# Mutating a nanobody against an Actinomycetes leucine rich repeat variant

The target is a leucine rich repeat variant from Actinomycetes: MDTPPDVLERLVRAHGDVTHIRPLLVEHPNFPRHALRTLVDEPSPHVQRLALQDLELPVTALQRLAAASESSLRRGVARHPKITDVLLEQLLSDPDFYVADAAAANPALRPIRMYQILADANL

The starting nanobody, numbered sequentially along its chain: EVQLVESGGGLVQPGGSLTLSCAASGFTLTFSLAAWYRQAPGKKRELVAFIVLSSKTNYMDSVKGRFTISRDNAKNSVYLQMNSLRAEDTAVYYCAALNIRTGQSSWGQGTLVTVSS

Predicted complex (target, then binder):
Amino acid sequence: MDTPPDVLERLVRAHGDVTHIRPLLVEHPNFPRHALRTLVDEPSPHVQRLALQDLELPVTALQRLAAASESSLRRGVARHPKITDVLLEQLLSDPDFYVADAAAANPALRPIRMYQILADANL
Amino acid sequence: EVQLVESGGGLVQPGGSLTLSCAASGFTLTFSLAAWYRQAPGKKRELVAFIVLSSKTNYMDSVKGRFTISRDNAKNSVYLQMNSLRAEDTAVYYCAALNIRTGQSSWGQGTLVTVSS
């Protein structure tokens, strides 16, 4: 409980690619939640993915992660509650099956688009 | 071979209930959009309900609150629970599946539901 917020942030950047340590740091009550979005700039995809826990992540950050080579990052964008219509369309056609299905399951996908997808498939 | 097989159709009185089943073989329905359509005599086939993965569903207005679409991944099947049936629900009901990523789709052969006194 006493670990300072700036120390937790530094530890995430230094050790956040270690699977069992990552949750201990970002779930800590003192972890500075406002810093999550800055993690999109980190080199490790495991650390970058933590930015997706920011439910108000800027569109520019979502766009970067949607273009990432790691499918787990693109899948996280496909599930994000603030995803845009443009990114949803992009990820519906993603080459990774789980990314496309996550986009199709996102509540932000408008019903009219699903009707159009069905019609395009001759359904 | 990719197949969708519907079952559970039959004759039922107004106000009654039926459960339609659609079993998939030759592909995994879990990763597909699954849908129910119906076609009454002399009418165009119309979408009744669809379900993606395990969470997002959609229903035509006339069946909302009466019909429920669901999925059982262990049985590779999708279901349509039809309650409070009315004469206008009489139709052949078709199951359809769509792989959203590839655009590949398939139809079942249909099961007849007759709602009559």

Every structure and outcome here is computed, not measured in an assay.

## Trial 1: N58->G and A97->R

The binder loses a side chain in CDR2 and gains a large cation in CDR3. The starting design, our first incumbent, has no reliable pose, so its contacts are unknown. Carrying both mutations, the binder is predicted to bind about as before. It still cannot be placed, and neither mutation is kept.

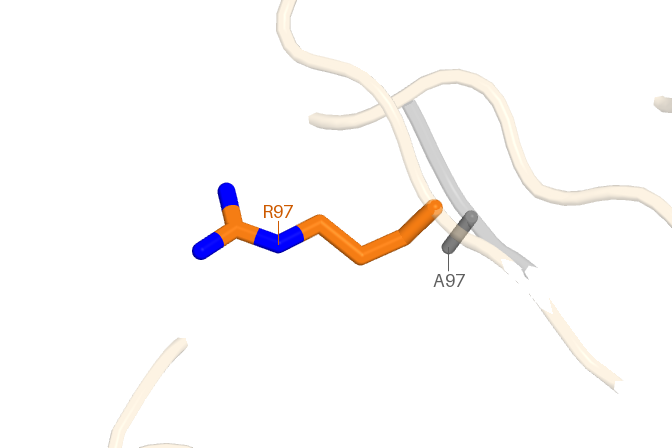
A97->R, with no target residue near enough to draw; close-ups show old side chains gray, new ones orange and target residues blue. Here and below, any dashes link polar atoms that lie close in one sampled model; a bond that most other predictions lack is treated as absent in the text.

## Trial 2: F50->R and L98->E

Two hydrophobic binder residues, in CDR2 and CDR3, become charged. On this prediction, the pair would weaken binding. Losing nonpolar surface may matter, but there is no dependable pose to check that against.

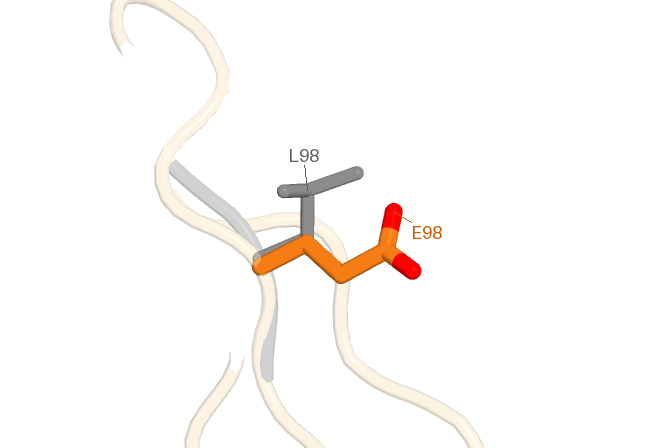
L98->E, with no target residue within drawing range.

## Trial 3: L53->I and L98->D

A CDR2 leucine becomes its beta-branched isomer, and a CDR3 leucine becomes a short acid. The model reports impaired binding. The pose stays uncertain, though both variants with an acid at binder position 98 lose, hinting that it prefers a hydrophobe.

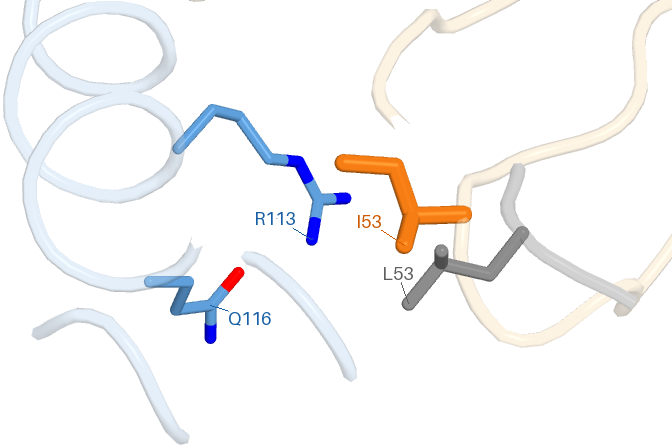
L53->I, overlaid near target R113 and Q116.

## Trial 4: L53->S and R101->Y

CDR2 gets a small polar residue, and CDR3 trades a charge for a ring. Binding is expected to stay about level with the incumbent, which remains. A pose does emerge: binder Y101 lies against target P95, D96 and F97 and hydrogen-bonds to the P95 backbone, while binder S53 grazes target A105. Plausible contacts alone do not guarantee a gain.

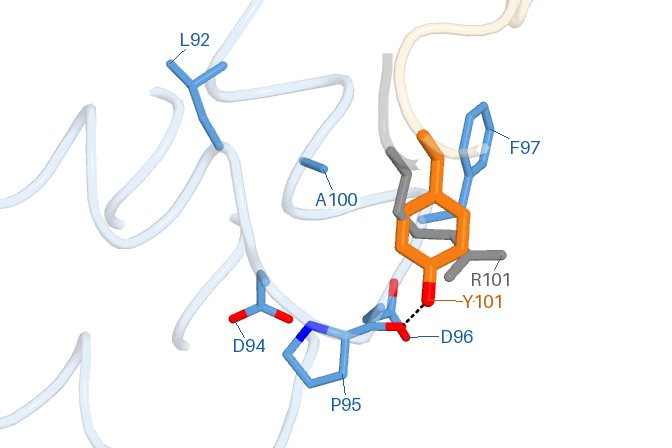
R101->Y with target P95, D96, F97 and their neighbors.

## Trial 5: K56->E and R101->K

One mutation reverses a CDR2 charge, and the other preserves a CDR3 charge. With both, the binder is predicted to bind less well than the incumbent. The reversal is chemically more drastic, but no trustworthy contacts explain the loss.

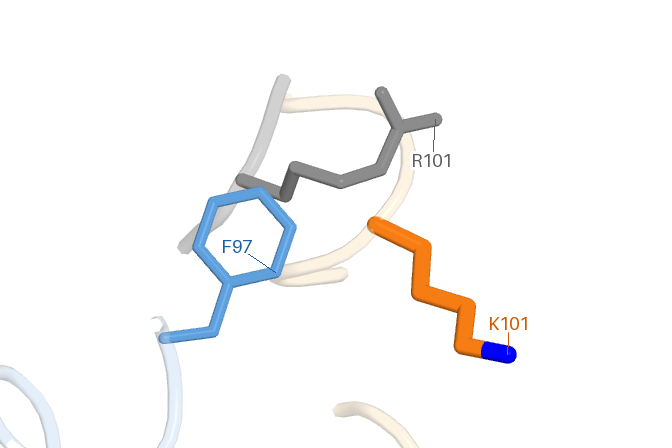
R101->K, overlaid beside target F97.

## Trial 6: R101->L and S105->G

Both mutations fall in CDR3, removing a charge and a hydroxyl. By this calculation, they would make little difference to binding, and neither is kept. Binder L101 meets target F97, while binder G105 only brushes target A121 and L123, perhaps too little contact to help.

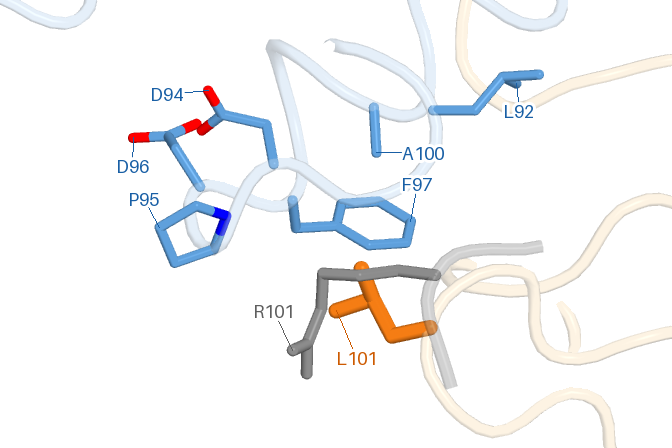
R101->L among target residues including L92, P95 and F97.

## Trial 7: L53->G and N58->T

In CDR2, a leucine loses its side chain and an asparagine becomes threonine. The model returns improved binding, making this the new incumbent.

Binder T58 rests against target Y115, and binder G53 skims target D101 and A104. Glycine may let the loop approach that helix, while threonine offers the tyrosine a methyl group. Since they arrive together, neither gets sole credit.

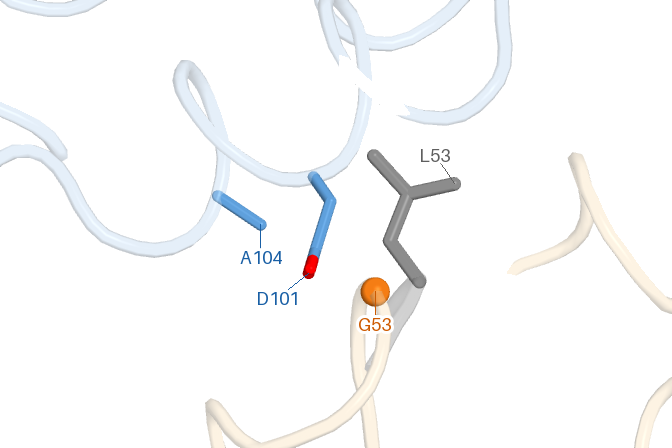
L53->G, overlaid next to target D101 and A104.

## Trial 8: G53->I and S105->I

Isoleucines replace binder G53, lightly touching target D101 and A104, and binder S105, which contacts target L123. Binding is expected to fall far below the incumbent's. The variant can no longer be placed reliably. Crowding at position 53 is plausible, but the second isoleucine could also contribute.

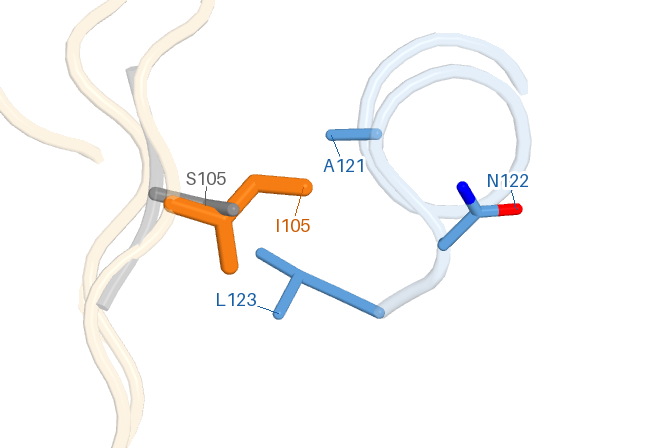
S105->I, laid onto the earlier pose with target A121, N122 and L123.

## Trial 9: G53->L and R101->T

Leucine returns to binder position 53, near target D101. Threonine replaces binder R101, which hydrogen-bonds with target S93. Carrying these, the binder has poorer predicted binding.

Binder L53 reaches target F97 and Y98 and bonds through its backbone to D101; binder T101 also meets F97. Although other contacts form, binder T30, F31 and V52 lose target F97, P95 and M114, respectively. The binder apparently shifts into a less favorable fit.

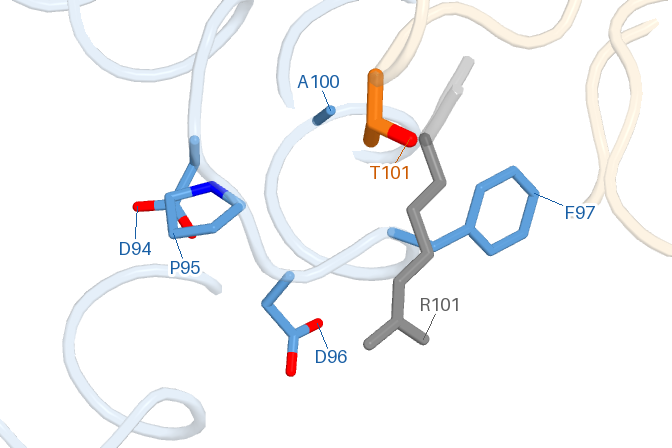
R101->T, overlaid near target P95, F97 and A100.

## Trial 10: G53->D and S54->F

Both CDR2 positions face target D101, which binder S54 holds through side-chain and backbone hydrogen bonds. As modelled, the mutations would make binding weaker. Binder D53 puts a like charge beside D101, and F54 finds no stable partner. Repulsion is a reasonable suspect, though it is not tested alone.

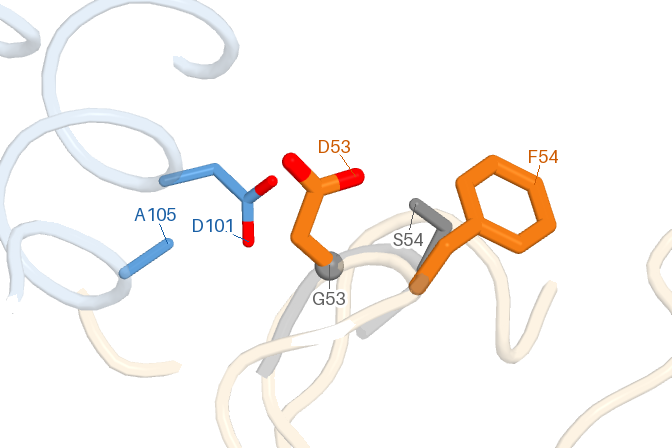
G53->D and S54->F, overlaid with target D101 and A105.

## Trial 11: S54->N

Now only the binder serine bonded to target D101 changes. The computed result is essentially unaltered binding, so serine stays. N54 makes no lasting contact, and binder F31 leaves target P95 and F97. However, binder V52 and K56 gain target A105, and K56 bonds to the target's A104 backbone, which may compensate.

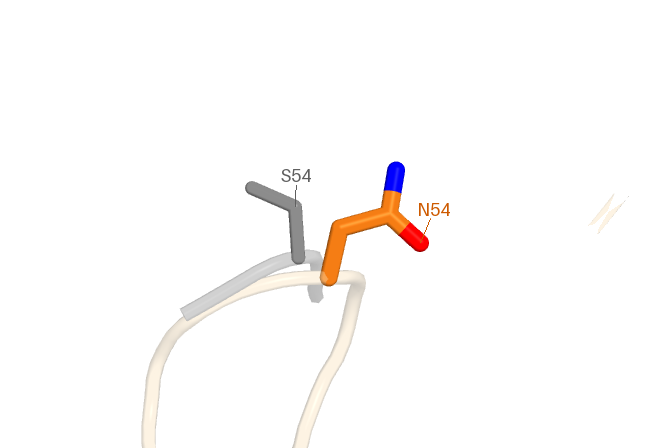
S54->N, with no target residue close enough to show.

## Trial 12: F31->K and S105->R

Binder F31, in CDR1, sits against target P95, F97 and A100, while binder S105 touches target L123. With both made cationic, binding is expected to hold roughly level, and the incumbent stands. K31 has no consistent partner, but R105 keeps L123 and bonds to the target backbone at A121 and N122. A loss and a gain may cancel.

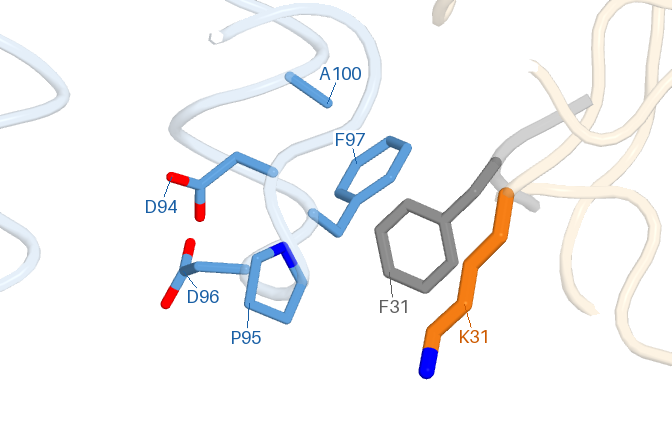
F31->K facing target P95, F97 and A100.

## Trial 13: T30->Y and R101->V

Binder T30, in CDR1, leans on target F97, and binder R101 bonds to target S93. With tyrosine and valine there, the binder is predicted to bind far worse. No reliable pose remains to explain why. The ring may be too bulky, or valine may suit CDR3 poorly; earlier variants lacking R101 hold level, albeit against the starting design.

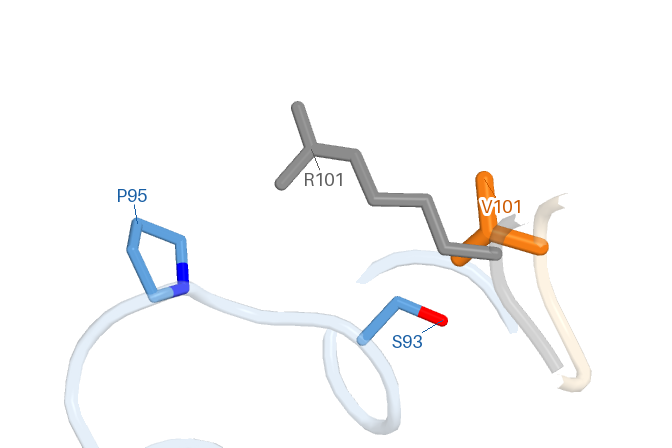
R101->V, laid onto the earlier pose beside target S93 and P95.

## Trial 14: L33->I

Binder L33, in CDR1, contacts the target's helical M114 and L118. On this prediction, isoleucine would make binding stronger, and it joins the incumbent.

I33 retains L118 but not M114, and binder F31 loses target P95, so the contacts do not explain the gain. This mutation is isolated, however, and earns the credit. Beta branching may steady the local backbone while keeping the site hydrophobic.

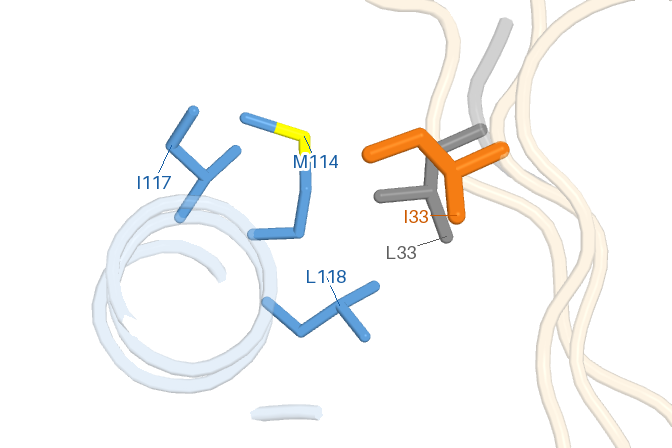
L33->I with target M114, I117 and L118.

## Trial 15: S54->R and I100->N

Binder S54 bonds to target D101, and I100 in CDR3 nestles against target L92 and S93. The model's verdict on the pair is impaired binding.

R54 forms a salt bridge with D101, and N100 bonds to the target's D94 backbone. Meanwhile contacts rearrange, with binder F31, I33 and Y37 losing target F97, L118 and L123, respectively. The new polar bonds may not repay the disturbed packing.

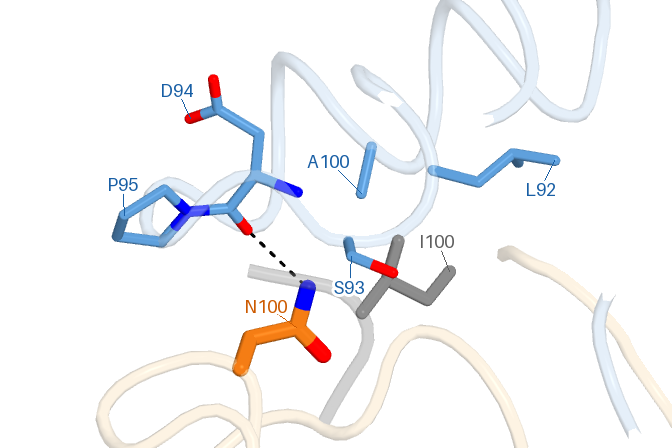
I100->N, overlaid with target L92, S93, D94 and P95.

## Trial 16: T30->M and A97->Y

Binder T30 touches target F97, and binder A97 just reaches target L123. Once both are enlarged, binding is expected to remain about level, so neither mutation is kept. The contacts are also unchanged, suggesting that the added bulk buries little more of the target.

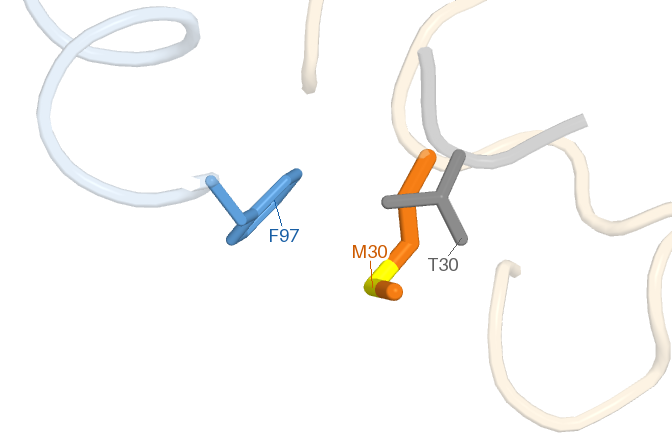
T30->M beside target F97.

## Trial 17: T58->D and I100->L

Binder T58 contacts target Y115, and binder I100 contacts target L92 and S93. Carrying both mutations, the binder improves in predicted binding and becomes the incumbent.

D58 fits against target P111 and Y115 and hydrogen-bonds to the tyrosine, whose hydroxyl is a natural donor for a carboxylate. L100 only grazes target L92, S93 and I117. Binder K56 gains a bond to the target's L109 backbone, while binder F50 and L98 lose target L118. The added hydrogen bonds may explain the gain, but neither mutation is isolated.

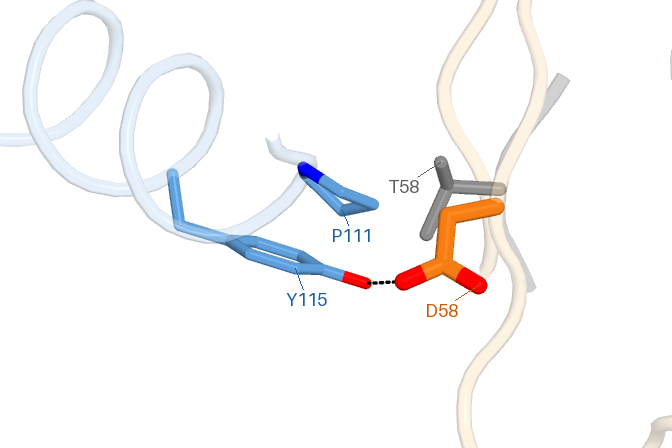
T58->D with target P111 and Y115.

## Trial 18: T30->L

Leucine replaces the binder threonine resting on target F97. The prediction is that binding would be much the same, and threonine stays. L30 keeps that contact, and binder R101 gains a bond to the target's S93 backbone. Extra hydrophobic bulk seems to add little here.

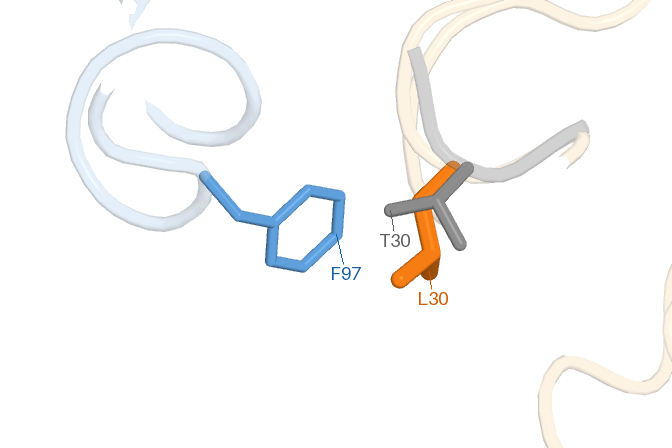
T30->L next to target F97.

## Trial 19: T30->A

The same binder threonine, against target F97, shrinks to alanine. The model shows essentially unaltered binding, leaving the incumbent in place. A30 still reaches F97, so a methyl group appears sufficient.

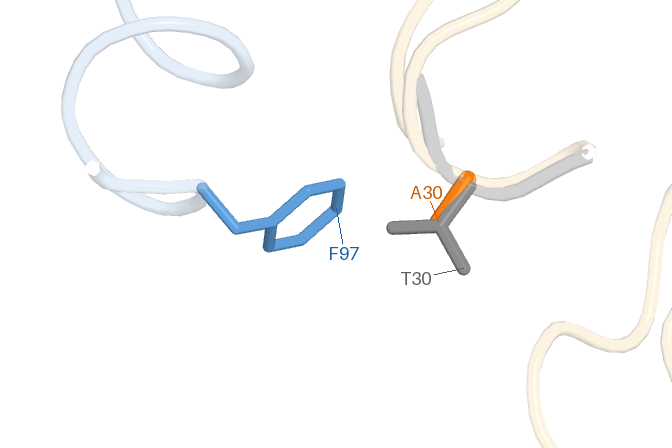
T30->A alongside target F97.

## The resulting design and what the target wants

The best design carries L33->I, L53->G, N58->D (by way of threonine) and I100->L: EVQLVESGGGLVQPGGSLTLSCAASGFTLTFSIAAWYRQAPGKKRELVAFIVGSSKTDYMDSVKGRFTISRDNAKNSVYLQMNSLRAEDTAVYYCAALNLRTGQSSWGQGTLVTVSS

Its predicted binding is far better than the starting design's, with moderate confidence in the modelled interface.

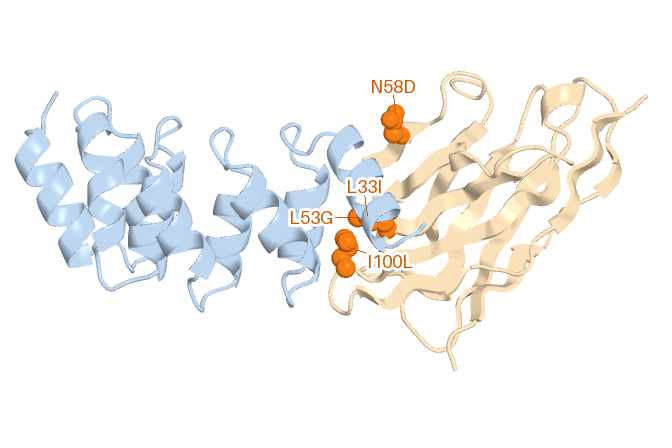
The whole final complex, with the target pale blue, the binder pale orange and side chains that differ from the start as orange spheres.

The predictions favor hydrophobic and aromatic side chains along the target's helical stretch from P111 to A121. Binder I33, L47, F50, V52 and L98 supply them, with isoleucine preferred over leucine at 33. The binder's framework Y37 and W107, along with S105, hold target L123.

Around that core, they favor polar CDR2 partners: binder D58 for target Y115, K56 for the target backbone at N106 and L109, and S54 for target D101, though asparagine is tolerated at 54. Glycine at binder 53 and leucine at 100 belong to winning pairs. Near target F97 there is more freedom, since binder position 30 accepts threonine, alanine, leucine or methionine.

The predictions disfavor variants with bulk or an acid at binder 53, large residues at 54, acids at 56 or 98, arginine at 50 or asparagine at 100. The steepest losses come from G53->I with S105->I and from T30->Y with R101->V. All these warnings rest on paired mutations, so blame for any single residue remains an inference.